# Swaps in a nanobody designed against CspG

The target was cold shock-like protein CspG from Escherichia coli.

Target sequence: MSNKMTGLVKWFNADKGFGFITPDDGSKDVFVHFTAIQSNEFRTLNENQKVEFSIEQGQRGPAAANVVTL

Starting nanobody, numbered sequentially along its chain: EVQLVESGGGLVQPGGSLRLSCAASRFTFSDYDPYWVRQAPGKGLEWVSEINRGSDSTKYPDSVKGRFTISRDNAKNTLYLQMNSLRPEDTAVYYCAALVVNLGGDGEYDIIYYRGQGTLVTVSS

Folding the sequences together gives this model.
């Protein structure tokens, strides 16, 4: 079963390349690193950007993966 | 004050090699997930390599896989990026960075992030 989720970008710092997503289901905010963003150009997000993502346990703790802007 | 200092950049011909170094002061790389990013003129940040805290896993995007190798020497508190078979599209300022993300007891994330000033790599005939 896919664990794909949706949420809104809480904040994202483009200079540092990371931020947080607030999941739509009310679960805790999820860390997102720019390497998880599925974009061919700039890997950045904007505050309140709607996204689809999954959560993976990584070396930085639980983190968003396969982040797609909607 | 914590500092990351990159060195080893320069002008190199296509097909050449460079080895970048990133020396850390006032913090210990073994406590962090260090990585290399680059920024080409007029472009955003592109991740080019990372190594885990335990130095037992390395990751690369397809654009550099097979050509770049990340390593580190914890005794010298230094991160390395060996760049082989360089191409003009590898021209960029290369930064080392270190990031730790911890979930605090209050449910808020604690983030520790450092990035150096960068070292310029120019690949040109």

All structures and binding outcomes described here were computed, and none was measured.

## Round 1: N52S and D110G

The first round shortened binder N52, in CDR2, to serine and replaced D110, in CDR3, with glycine. Neither had assignable contacts, because the starting design could not be placed reliably on the target. Predicted binding was essentially unchanged, and the starting design remained the incumbent. The variant also lacked a dependable placement, leaving no contacts to interpret.

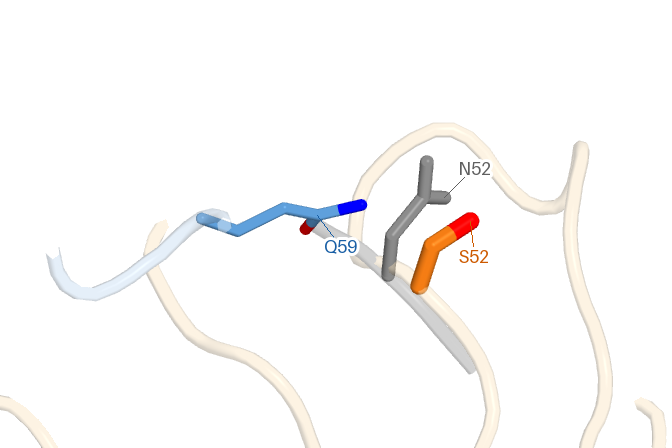
N52S is shown with target Q59, with the old side chain gray, the new one orange and target residues blue, as in all close-ups. Dashes in these pictures mark polar contacts in a single prediction; the text counts only contacts that most of the models share.

## Round 2: P34G, N52L and S55T

Again on the unplaced starting design, P34 in CDR1 became glycine, while N52 and S55 in CDR2 became leucine and threonine. The variant was a better predicted binder and became the incumbent. It adopted a defined position, with L52 grazing target R60 and T55 grazing target Q59, although G34 made no consistent contact. Removing proline may have relaxed the backbone, but the three contributions could not be separated.

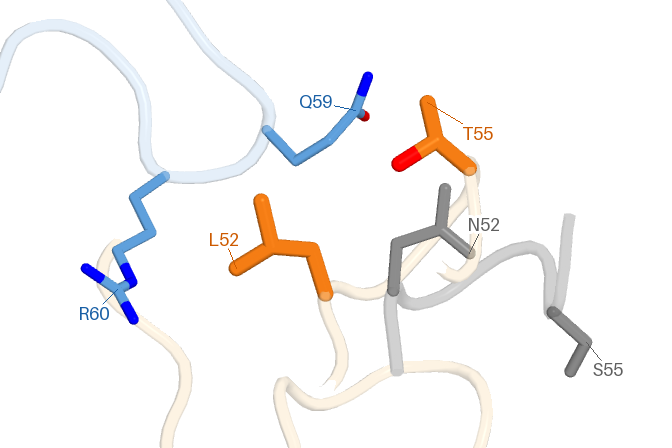
N52L and S55T are shown with target Q59 and R60.

## Round 3: R53W and L99I

Binder R53, which lay against target Q59 and hydrogen-bonded to its backbone, became tryptophan. L99, a CDR3 residue resting on target F18 and H33, became isoleucine. Together the swaps were predicted to impair binding, and both were dropped. The complex could no longer be modelled with confidence. Isoleucine branches closer to the backbone and may have fitted those rings poorly, although L99I was never tested alone.

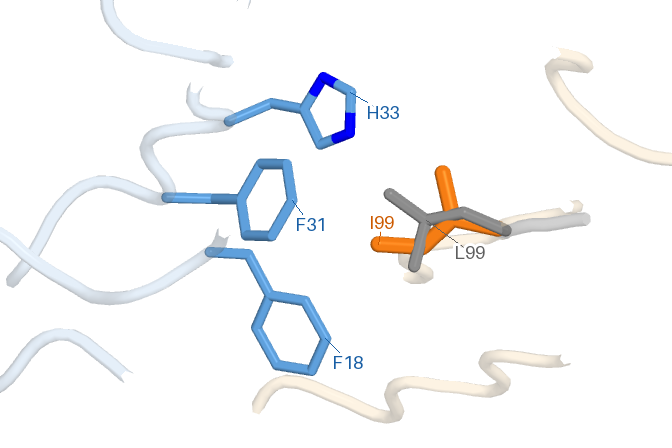
L99I is shown with target F18, F31 and H33.

## Round 4: R53W and V100Y

Binder R53, beside target Q59, again became tryptophan, while V100, which had no stable contact, became tyrosine. The modelled interface improved, giving a new incumbent. W53 lay against target Q59 and R60, and both Y100 and N102 met that arginine. The binder's backbone also gained hydrogen bonds from D31 to target R60 and from G107 to target K28. Aromatic rings suit arginine's flat, charged end, which plausibly explained the gain.

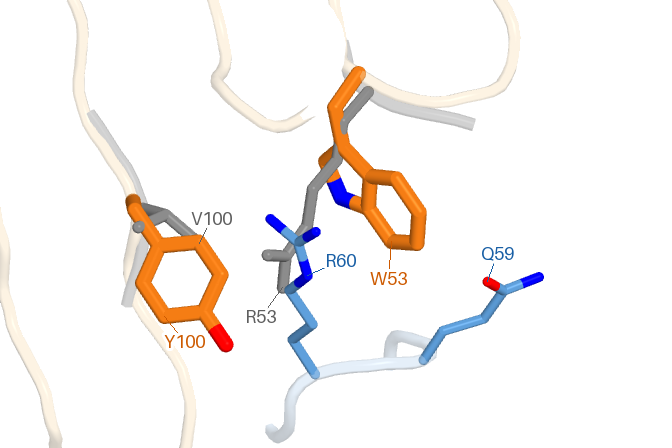
R53W and V100Y are shown with target Q59 and R60.

## Round 5: W53R and L103Y

Binder W53, covering target Q59 and R60, reverted to arginine. L103, which touched target P62 and shared a backbone hydrogen bond with target R60, became tyrosine. The pair was predicted to be harmless but offered no advantage, so the incumbent stayed. R53 hydrogen-bonded to target Q59, and Y103 lay on target G61 and P62. Target R60 exchanged binder D31, Y100 and N102 for D33 and Y35, perhaps an even trade in this combination.

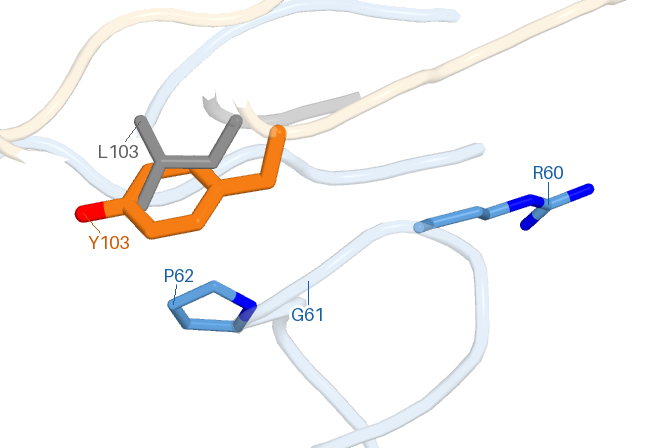
L103Y is shown with target R60, G61 and P62.

## Round 6: W53R, N102D and I112V

The W53R reversion was combined with aspartate at N102 and valine at I112. Binder W53 and N102 had both contacted target R60, whereas I112 had no regular partner. The modelled interaction got weaker, and the swaps were discarded. D102 only skimmed the target's Q59–G61 loop, and R53 brought positive charge near target R60. That arginine gained salt bridges to binder D33 and E50, which apparently did not repay its lost contacts with D31, Y100 and L103.

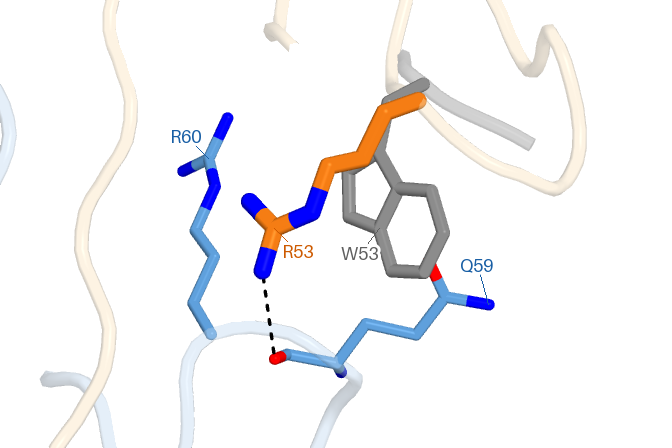
W53R is shown with target Q59 and R60.

## Round 7: F29L, W53R and D106N

Here W53R, beside target Q59 and R60, accompanied swaps at binder F29 and D106, neither of which consistently touched the target. The result was a poorer predicted binder and was not kept. L29 remained uninvolved, and N106 brushed target K28. R53 pressed against target R60, which gained a salt bridge to binder D33 but lost D31, Y100 and N102. Repulsion between the arginines may have contributed.

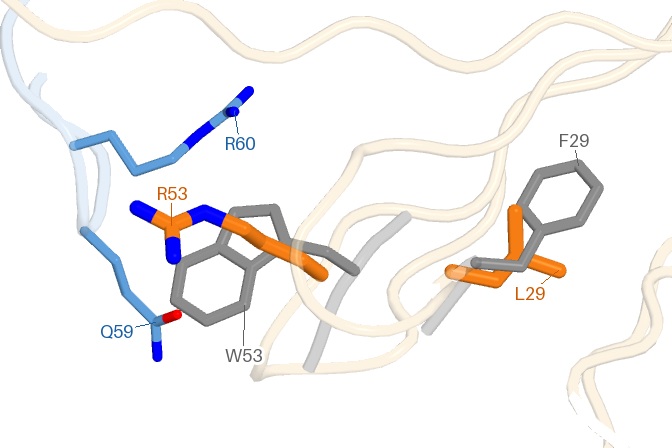
W53R and F29L are shown with target Q59 and R60.

## Round 8: W53R

This round changed only binder W53, removing its ring from target Q59 and R60. The swap was predicted to be harmful, so tryptophan stayed. R53 hydrogen-bonded to target Q59, while target R60 bonded to binder D33, Y35 and E50 and released D31. Binder E50 in turn lost its hold on target T35. The isolated swap suggested that tryptophan supported a more favorable arrangement than these added polar bonds provided.

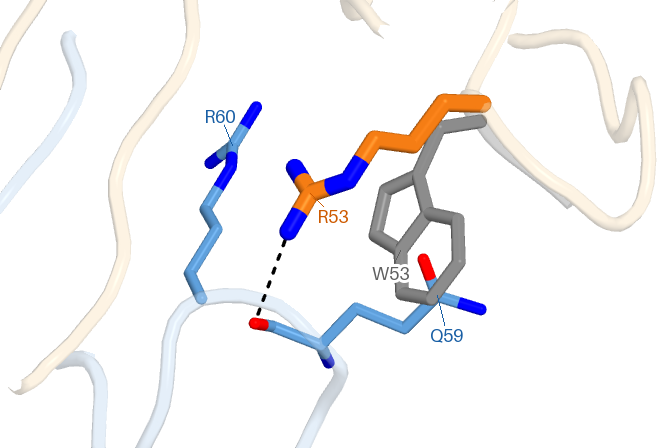
W53R is shown with target Q59 and R60.

## Round 9: Y109M

Binder Y109, a CDR3 residue seated on target F20 and F31, became methionine. The modelled interface deteriorated, and the incumbent was retained. M109 reached target F20 but not F31, and the contacts from binder N102 to target R60 and from G107 to target K28 disappeared. A slender, flexible side chain probably could not span both phenylalanines as the ring had.

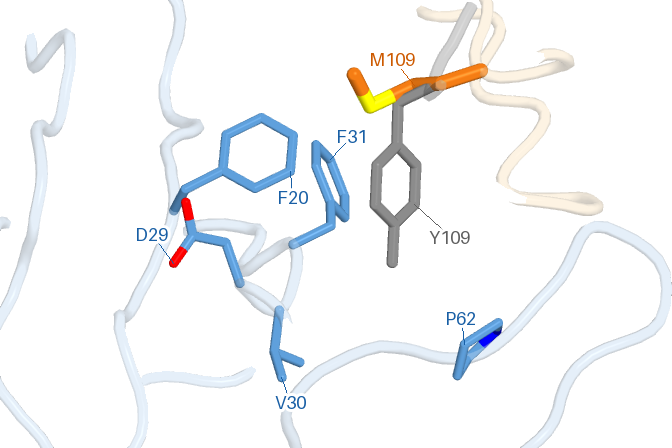
Y109M is shown with target F20, D29, V30, F31 and P62.

## Round 10: W53N and V101D

Asparagine replaced binder W53 beside target Q59 and R60, and aspartate replaced V101, which sat on target F31. The variant was a far poorer predicted binder and was rejected. No reliable placement survived. Burying a carboxylate against phenylalanine is costly and was a plausible cause, but the loss of tryptophan may have shared the responsibility.

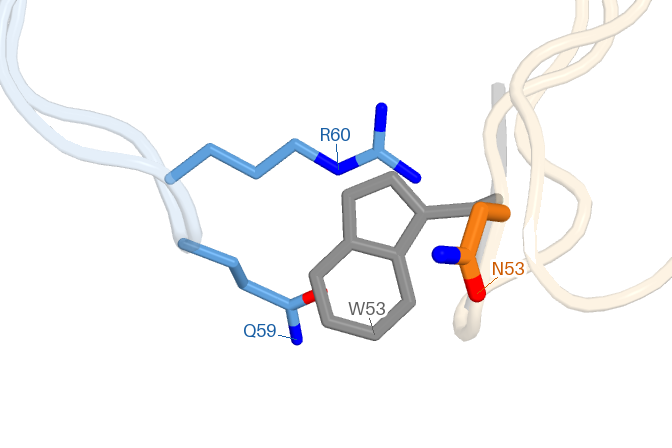
W53N is shown with target Q59 and R60.

## Round 11: Y35N

Binder Y35 in CDR1, which leaned on target H33 and T35, became the smaller asparagine. The modelled interaction got stronger, and this design became the incumbent. N35 made only glancing contact with the same residues. Binder E50 gained a hydrogen bond to target H33, while binder K59 lost one to the backbone of target T35. Removing the bulky ring may have let E50 reach the histidine.

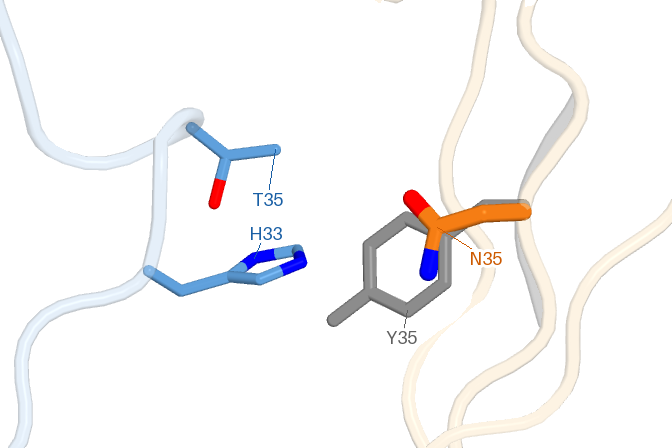
Y35N is shown with target H33 and T35.

## Round 12: N102Y

Binder N102, lying against target R60, became tyrosine. Predicted binding stayed about level, and the swap was not adopted. Y102 kept the arginine contact. Elsewhere, binder L99 reached target F31 and Y109 bonded to the backbone of target D29, while binder V37 left target F34. The position evidently tolerated a ring without profiting from it.

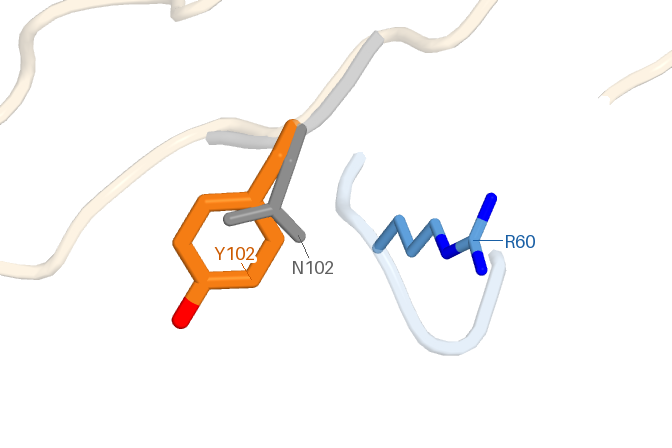
N102Y is shown with target R60.

## Round 13: W53R and D110Y

Binder W53, on target Q59 and R60, became arginine, and D110, which lacked a lasting contact, became tyrosine. The combination was predicted to be harmless, and the incumbent stood. R53 hydrogen-bonded to target Q59, while target R60 traded binder D31, Y100 and N102 for D33, E50 and V101. Y110 found no steady partner, so the contacts did not explain why the reversion was tolerated here.

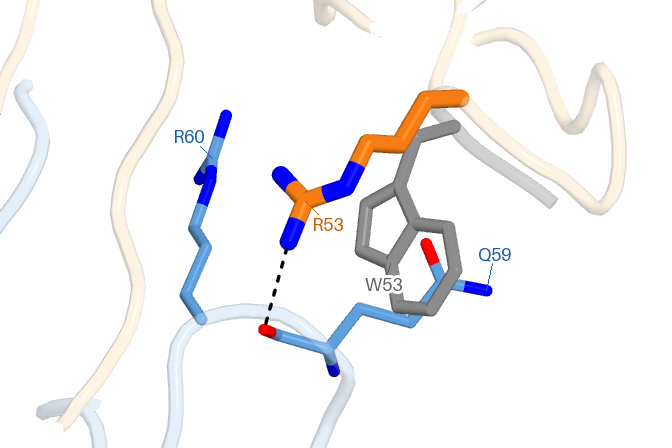
W53R is shown with target Q59 and R60.

## Round 14: W53R and N102D

Two binder residues flanking target R60, W53 and N102, became arginine and aspartate. These swaps were predicted to impair binding slightly and were set aside. R53 bonded to the backbone of target Q59, but D102 scarcely reached that loop. As in round 6, target R60 formed salt bridges with binder D33 and E50, which seemingly fell short of replacing its contacts with D31, Y100 and L103.

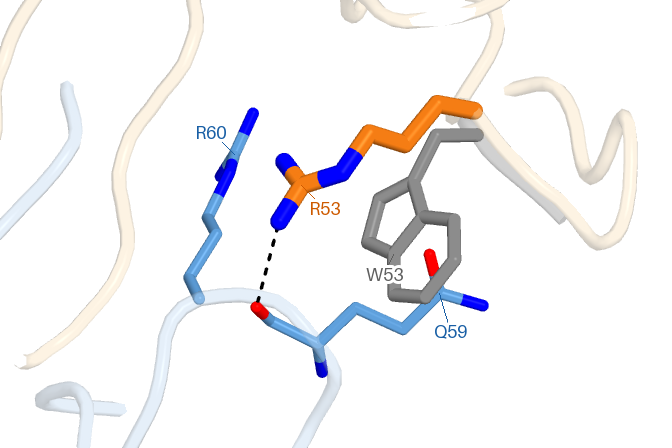
W53R is shown with target Q59 and R60.

## Round 15: W53R, N102D and D110K

The same two swaps around target R60 were joined by a charge reversal at binder D110, which had no consistent target contact. This design was a slightly poorer predicted binder than the incumbent, which was kept. R53 again bonded to the backbone of target Q59, and target R60 shifted toward binder D33 and E50. K110 stayed unengaged, suggesting that charge at this position mattered little.

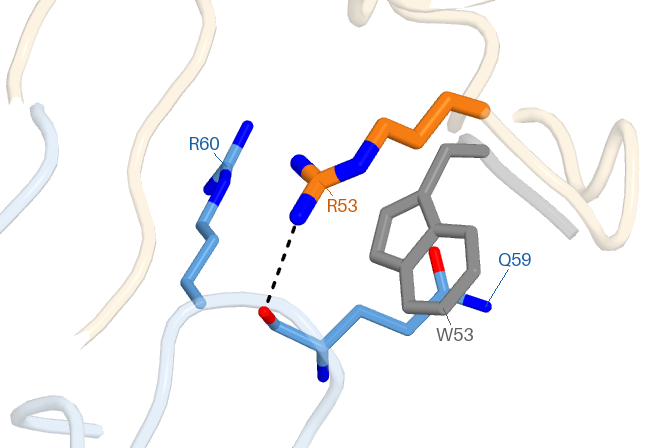
W53R is shown with target Q59 and R60.

## Round 16: G107Y

Binder G107, whose backbone hydrogen-bonded to target K28, became tyrosine. The modelled interface deteriorated, and glycine was retained. Y107 only grazed the lysine, which bonded to the backbone of binder D106 instead. Binder Y109 lost target F31 and P62, and N102 lost target R60. Glycine probably permitted a CDR3 shape that a bulky residue disturbed.

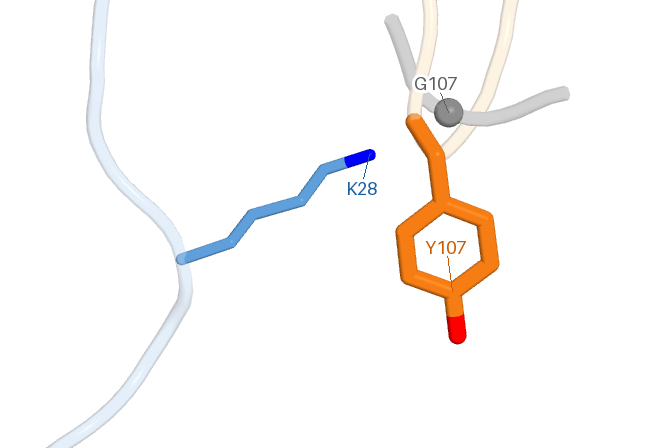
G107Y is shown with target K28.

## The final design: P34G, Y35N, N52L, R53W, S55T and V100Y

The best design was the incumbent from round 11, which also carried the swaps of rounds 2 and 4. It was a far better predicted binder than the start, although its interface was modelled with only moderate confidence.

Final sequence: EVQLVESGGGLVQPGGSLRLSCAASRFTFSDYDGNWVRQAPGKGLEWVSEILWGTDSTKYPDSVKGRFTISRDNAKNTLYLQMNSLRPEDTAVYYCAALYVNLGGDGEYDIIYYRGQGTLVTVSS

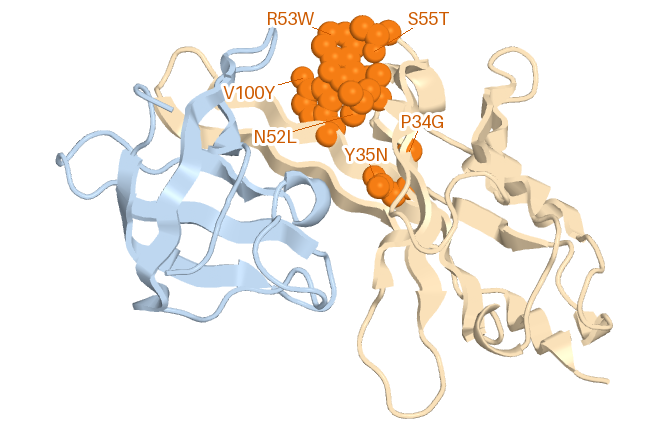
The final complex is shown with the target pale blue, the binder pale orange and the side chains that differ from the start as orange spheres.

## What the predictions favored against CspG

The predictions favored hydrophobic and aromatic cover for the target's exposed rings. Binder L99, V101, Y109, I111 and Y113 together covered target F18, F20 and F31, while framework V37 and W47 met target F34. Nearby, asparagine was preferred to tyrosine at binder position 35, possibly leaving E50 room to bond to target H33.

At target Q59 and R60, the preferred design offered the rings of W53 and Y100, a neutral residue at position 102, and backbone hydrogen bonds from D31 and L103. Glycine at binder position 107 supplied a backbone bond to target K28.

The single swaps to avoid were Y109M, G107Y and W53R, although the last was tolerated in some combinations. L99I, N102D and especially V101D with W53N were suspect, having appeared only in poorer predicted binders with several swaps. Salt bridges to target R60 never accompanied a gain over the incumbent, and the predictions instead favored enclosing that arginine with aromatic side chains and backbone hydrogen bonds.